The target is an IrrE N-terminal-like domain-containing protein from Desulfallaceae, possibly a single domain of it. Its site combines hydrophobic strand residues with neighbouring helices and loops, and faces the first two helices of an 84-residue minibinder.

Target sequence: MAERVYQFLINFVANCNISVVYLPLKQITGYDINGLFIHSDIHDSIFIDEDLPLAKKCFVLAHELGHYVLHRRYMNGIWAKSYCLKNNKSWKMRKEAEADRFAYRLLVLVKKLILNGSRRGYRGVYRTYRIAK

Starting binder: DRRRRVYRRLMRFIKRLFDYIMDNPDGLTPDEKRLATPAFNPFEELYDMLRGGELDEEDVDRLFERLERLFRRLERLRRRRRRR

Modelled complex:
């Protein structure tokens, strides 16, 4: 299941023109970072800690995709959960909670689509989140 | 090993960039965002070369030179901001 969910999310992210980069983020930075989302006018990227288990990589992908869908127009370009905690900003903490909630909902939907195998279901995900194919 | 050396250098650069990002309590200005975001492009090219591409020495040197130039411009912008 986790492998199929992962492949769905990677394909979904690629259709959004988002690059995914795997690095030992915690090890090299010293910060407790599982991932981050980078938004610019010309390109979007998700960085994921490469040492995470596959199921957790799925959650991180979905979480960062939540920033893409919900928050990209507000952001100064870079989101990292450790940054929000360090600065103790309740607004950014609320946005992190929104991204977590998005991730949970998306993962439930993706698992249902995989079990049912419906092509219309996949199209529904793109329409629901207003993401180009 | 040449590939390992490039990898270590790339990891040191990404740490410098994360330290820069985490030290901005008010977030990045539009100018800083405009400069910081393109810095990830040569990083991603180097990352792709390391994953299975060919390591062309001239391309590696050119990409690191781009990364260092962009980072130096970011540092100059931050210094001007703090001095005002």
């Amino acid at each position: 299941m986790a492998e199929r969910v992962y492949q769905f999310l990677i394909n979904f992210v690629a259709n959004c023109n988002i690059s995914v980069v795997y690095l030992p983020l915690k090890q090299i930075t010293g910060y407790d970072i599982n991932g981050l989302f980078i938004h610019s006018d010309i390109h979007d990227s998700i960085f994921i800690d490469e040492d995470l288990p596959l199921a957790k990589k799925c959650f991180v992908l979905a979480h960062e995709l939540g920033h893409y869908v919900l928050h990209r127009r507000y952001m100064n370009g870079i989101w990292a959960k450790s940054y929000c905690l360090k600065n103790n900003k309740s607004w950014k903490m609320r946005k992190e909670a929104e991204a977590d909630r998005f991730a949970y909902r998306l993962l439930v939907l993706v698992k249902k689509l995989i079990l049912n195998g419906s092509r219309r279901g996949y199209r529904g995900v793109y329409r629901t989140y207003r993401i180009a194919k | 090993d040449r590939r390992r050396r490039v990898y270590r250098r790339l990891m040191r650069f990404i740490k410098r960039l994360f330290d820069y990002i985490m030290d901005n309590p008010d977030g990045l200005t539009p100018d800083e965002k405009r400069l910081a975001t393109p810095a990830f492009n040569p990083f991603e090219e180097l990352y792709d070369m390391l994953r299975g591409g060919e390591l062309d020495e001239e391309d590696v040197d050119r990409l690191f030179e781009r990364l260092e130039r962009l980072f130096r411009r970011l540092e100059r912008l931050r210094r001007r901001r703090r001095r005002r």

Every structure and binding effect here is computed rather than measured. Each round makes substitutions in the parent sequence, the best binder so far, and is judged against it. Substitutions are carried forward only where stated.

## Round 1: Y7F and M22Q

Q: In the binder's first helix, Y7 grazes target P24 and E50, while M22 rests against target Y31, S82 and Y83. What do Y7F and M22Q do?

A: Predicted binding is weaker. No reliable pose emerges, so the contacts cannot show which substitution is responsible.

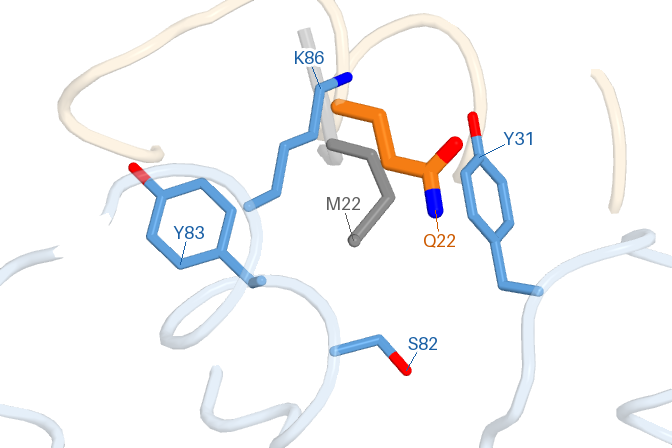
M22Q overlaid on the parent's pose near target Y31, S82 and Y83, with the old side chain gray, the new one orange and target residues blue. Dashes in these pictures mark polar contacts in a single prediction; the text follows the consensus of the predictions, so the two can differ.

## Round 2: M11I and F40Y

Q: Binder M11 touches target L23 and I28, and F40, in the second helix, touches target I38 and F47. How does M11I with F40Y fare?

A: It is predicted to bind worse and cannot be placed with confidence. Either a branched side chain or a hydroxyl could disturb these hydrophobic contacts.

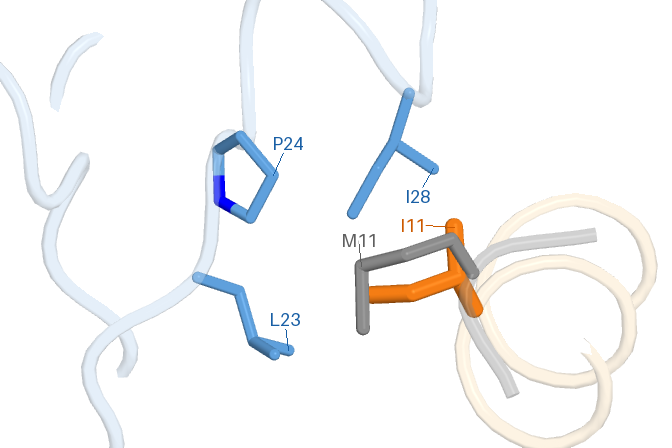
M11I beside target L23, P24 and I28.

## Round 3: F40I and E44K

Q: Binder F40 meets target I38 and F47, and binder E44 hydrogen-bonds to target H43 and S45. What follows from F40I and E44K?

A: Predicted affinity is about the same, though the pose shifts. I40 keeps only target I38, and K44 finds no lasting partner. New contacts may compensate, including a salt bridge from binder D26 to target K89.

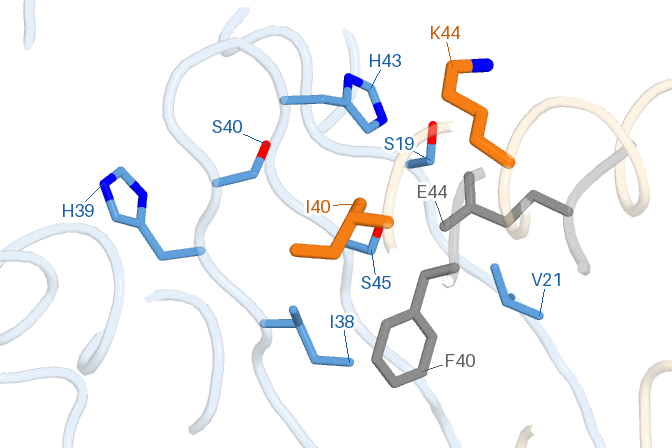
F40I and E44K near target I38, H43 and S45.

## Round 4: F18A and Y47N

Q: Binder F18 lies against target T29, I33 and L36. Binder Y47 covers target V21 and L23 and hydrogen-bonds to the Y22 backbone. What about F18A with Y47N?

A: Predicted affinity falls, and the pose is uncertain. Removing both rings probably sacrifices too much hydrophobic surface.

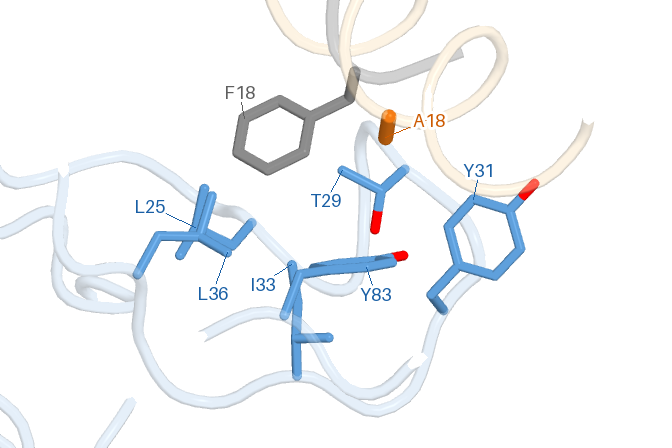
F18A among target T29, I33 and L36.

## Round 5: M11Y

Q: Binder M11 sits against target L23 and I28. What does M11Y do?

A: The variant is predicted to bind better and becomes the parent sequence. Y11 keeps target I28 and trades L23 for P24, while binder M22 gains target I33. Aromatic rings often stack well on proline, which may explain the gain.

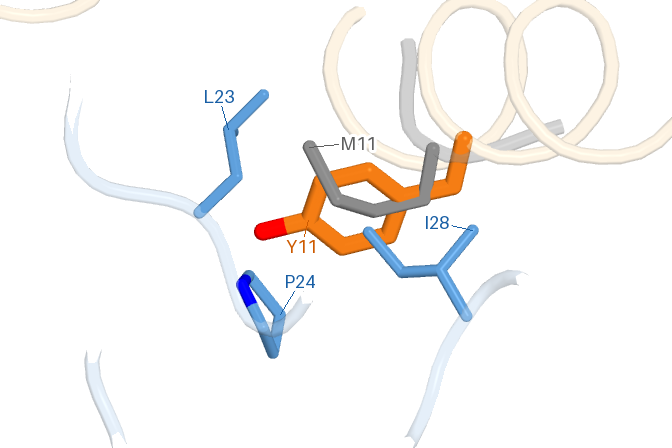
M11Y with target L23, P24 and I28.

## Round 6: D19L

Q: Binder D19, in the first helix, hydrogen-bonds to target Y31. How does D19L compare?

A: Predicted binding is far weaker, with no dependable pose. Leucine's side chain cannot accept a hydrogen bond, suggesting that this polar link helps anchor the helix.

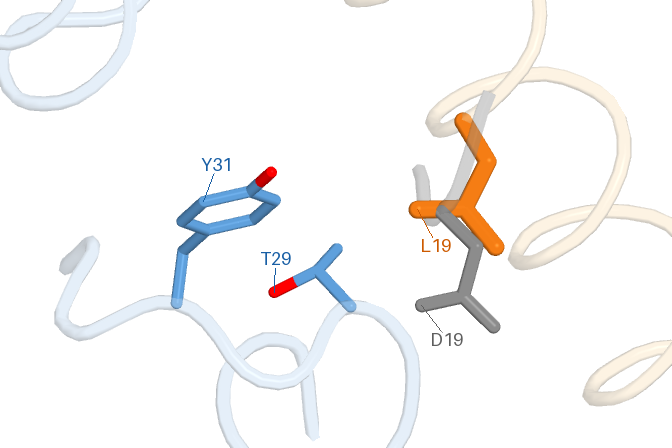
D19L next to target T29 and Y31.

## Round 7: K33N and F43I

Q: In the second helix, binder K33 lies near the like-charged target K92, and binder F43 touches target F47. What comes of K33N and F43I?

A: Predicted affinity rises sharply, and both enter the parent sequence. N33 hydrogen-bonds to the target N76 backbone and touches Y83, while I43 retains target F47. Exchanging repulsion for a hydrogen bond is a plausible reason, but neither substitution is tested alone.

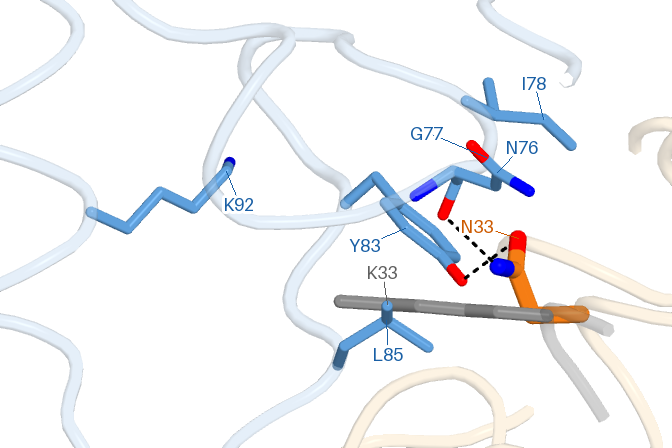
K33N near target N76, Y83 and K92.

## Round 8: E68D

Q: Binder E68, in the third helix, has no consistent contact with the target. What is the effect of E68D?

A: Predicted binding is essentially unchanged. D68 also stays clear of the target, so shortening this acid probably matters little.

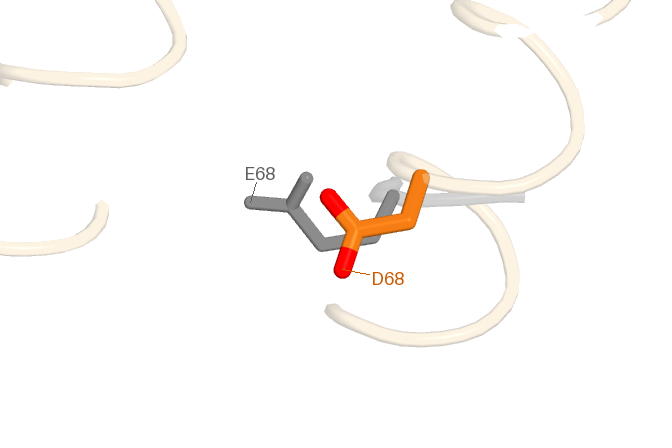
E68D, with no target residue close enough to draw.

## Round 9: Y11W and N41L

Q: Binder Y11 contacts target P24 and I28, and N41, in the second helix, brushes target H43. How do Y11W and N41L perform?

A: The pair is predicted to bind worse. W11 keeps both partners and adds target Q27, and L41 settles against target H43. Binder L28 loses target Y83, but the contacts offer no clear explanation.

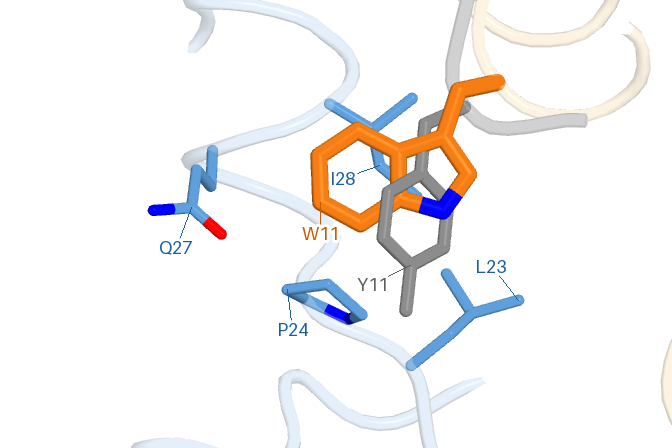
Y11W beside target P24, Q27 and I28.

## Round 10: I21F and M22E

Q: Late in the first helix, binder I21 now touches target Y83, and binder M22 touches target Y31. What happens with I21F and M22E?

A: Predicted binding is stronger, and both join the parent sequence. F21 spans target I78 and Y83, while E22 lies against target Y31 and Y83. Fuller coverage of this patch may be the reason, though the credit cannot be divided.

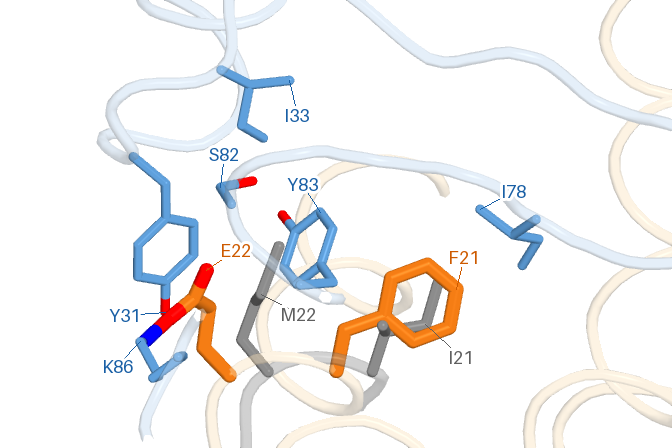
I21F and M22E near target Y31, I78 and Y83.

## Round 11: D26S and F40L

Q: Binder loop residue D26 skims target K86, while binder F40 now nestles among target L36, I38, F47 and I78. What do D26S and F40L bring?

A: Predicted affinity falls steeply. L40 loses target L36 and I78, and S26 only grazes target N87. Leucine may underfill the pocket in this pose, although removing an acid near a lysine could also contribute.

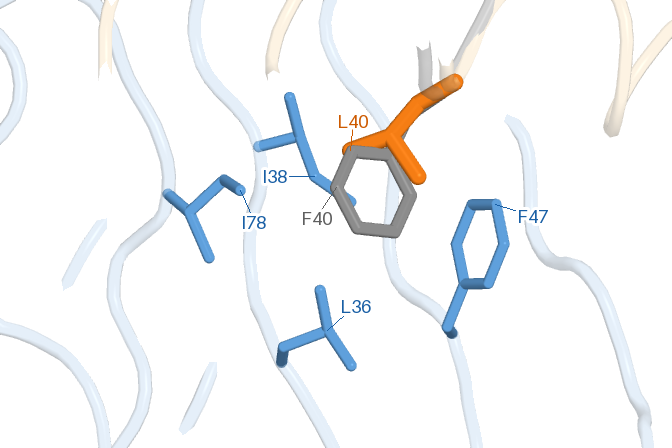
F40L among target L36, I38, F47 and I78.

## Round 12: Y11Q and Y47F

Q: Binder Y11 meets target P24 and I28. Binder Y47 lies along target V21, Y22 and L23, hydrogen-bonding to the Y22 backbone. How about Y11Q with Y47F?

A: This variant is predicted to bind worse. Q11 loses target P24, and binder F47, lacking a hydroxyl, loses target Y22 and the hydrogen bond. Either loss could account for the result.

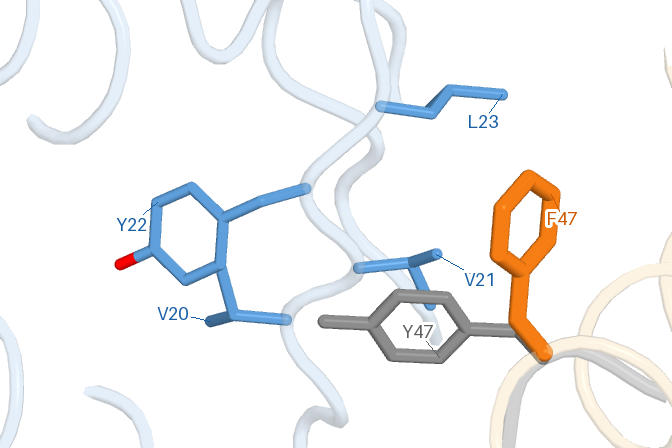
Y47F along target V21, Y22 and L23.

## Round 13: N33R

Q: Binder N33 now sits against target G77 and I78 and hydrogen-bonds to the I78 backbone. What does N33R do?

A: Predicted binding is much weaker, and no convincing pose is found. Arginine is long and restores a positive charge near target K92, so crowding and repulsion are both plausible causes.

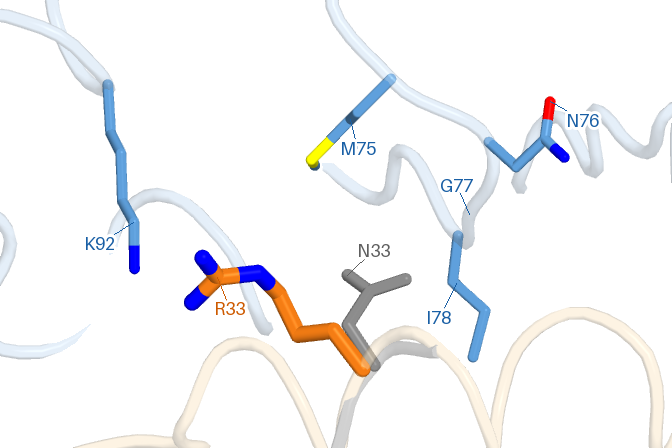
N33R overlaid on the parent's pose near target G77, I78 and K92.

## Round 14: F18V

Q: Binder F18 reaches target T29, Y31, I33, L36 and Y83. How does F18V fare?

A: Predicted affinity falls. V18 keeps target T29, Y31 and I33 but loses L36 and Y83. Valine is hydrophobic too, so the likely shortfall is size.

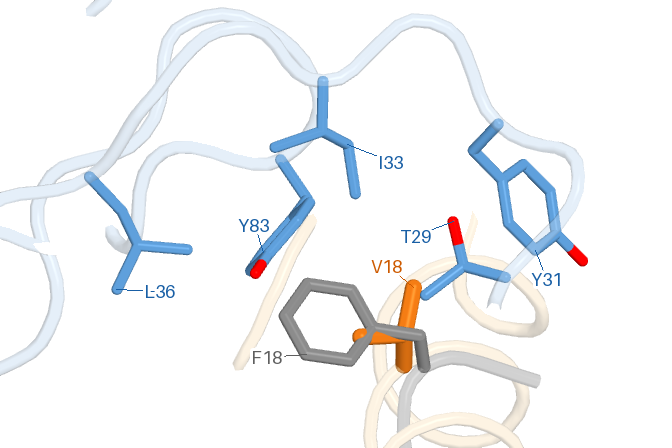
F18V among target T29, Y31, I33, L36 and Y83.

## Round 15: F18E and N24K

Q: Binder F18 fills that same pocket, and binder loop residue N24 lightly touches target K86. What follows from F18E and N24K?

A: The design is predicted to bind far worse, with no trustworthy pose. Burying glutamate among hydrophobic residues is probably costly, and K24 may also repel target K86.

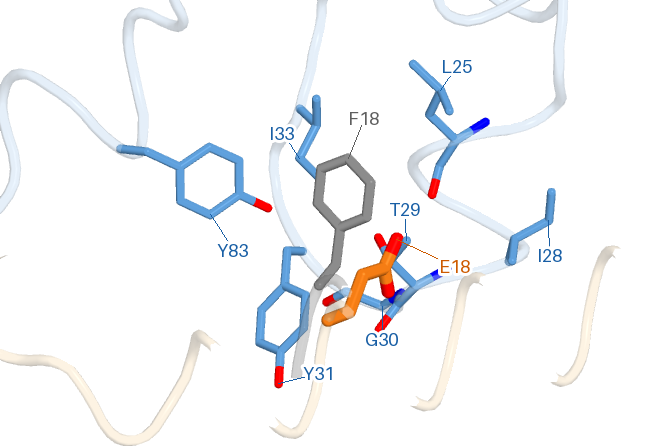
F18E overlaid on the parent's pose near target T29, Y31, I33 and Y83.

## Round 16: F40Y and Y47F

Q: Binder F40 contacts target L36, I38, F47 and I78, while binder Y47 follows the target strand from V21 to L23. What happens with F40Y and Y47F?

A: Predicted binding is far weaker, and the pose changes. Y40 now meets target S40, D41 and W79, hydrogen-bonding to D41, while binder F47 moves to target I38, H43 and F47. Adding a hydroxyl in a hydrophobic pocket and removing one that bonds to the strand may both disfavor the parent's pose.

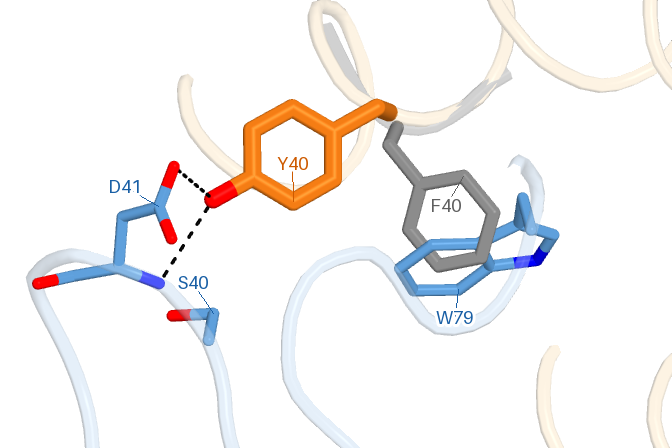
F40Y near target S40, D41 and W79, with the old binder overlaid on the new pose.

## Round 17: Y47P

Q: Binder Y47 rests on target V21, Y22 and L23 and bonds to the Y22 backbone. What is the effect of Y47P?

A: Predicted affinity falls a long way, leaving no reliable pose. Proline removes both ring and hydroxyl, and probably distorts the second helix too.

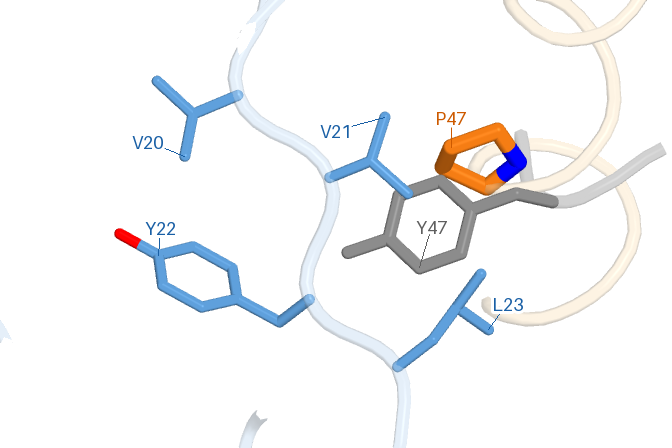
Y47P overlaid on the parent's pose beside target V21, Y22 and L23.

## Round 18: Y11L and G27L

Q: Binder Y11 lies on target P24 and I28, and binder loop residue G27 grazes target Y83 and K86. How do Y11L and G27L compare?

A: They are predicted to bind much worse. L11 keeps both partners and L27 skims target K92, but binder K15 loses its hydrogen bond to the target T29 backbone. Leucine may fit less well than the ring, or the loop may need glycine's flexibility.

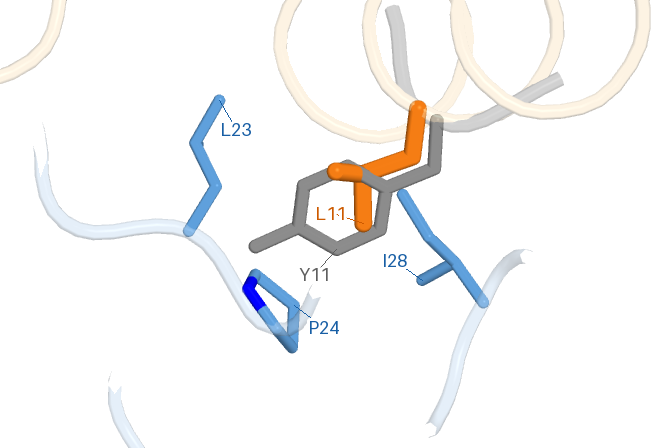
Y11L beside target L23, P24 and I28.

## What the target wants

The best design comes from round 10 and carries M11Y, I21F, M22E, K33N and F43I. It is predicted to bind far better than the starting binder, with a confidently modelled interface.

Final binder: DRRRRVYRRLYRFIKRLFDYFEDNPDGLTPDENRLATPAFNPIEELYDMLRGGELDEEDVDRLFERLERLFRRLERLRRRRRRR

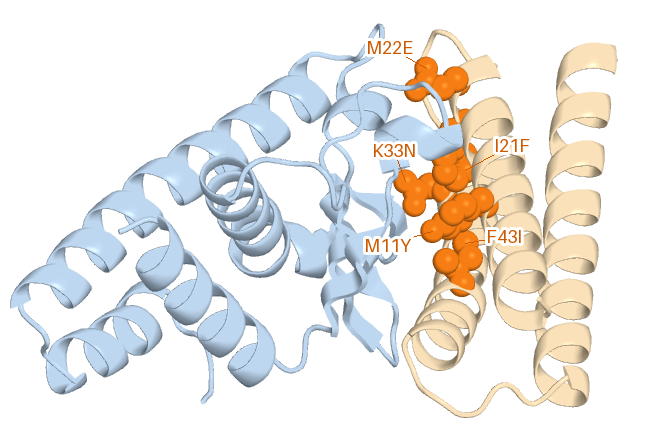
The final complex, with the target pale blue, the binder pale orange and side chains that differ from the start as orange spheres.

On the binder's first helix, the predictions favor aromatic rings: Y11 on target P24 and I28, F18 in the pocket around target I33 and L36, and F21 against target I78 and Y83. Binder I14 and K15 also cover target I28, and E22 lies between target Y31 and Y83. Hydrogen bonds run from binder K15 to the target T29 backbone and from binder D19 to target Y31.

On the second helix, they favor a small, neutral hydrogen-bonding residue at 33, phenylalanine at 40, and tyrosine at 47 to cover the strand and bond to its backbone. Binder I43 touches target F47, and binder E44 bonds to target S19 and H43, although an early variant changing both 40 and 44 fares about as well as its parent.

The clearest things to avoid, from single substitutions, are a smaller side chain at 18, leucine at 19, a long positive side chain at 33 and proline at 47. Paired substitutions suggest, less firmly, keeping the rings at 11, 40 and 47 exactly as they are.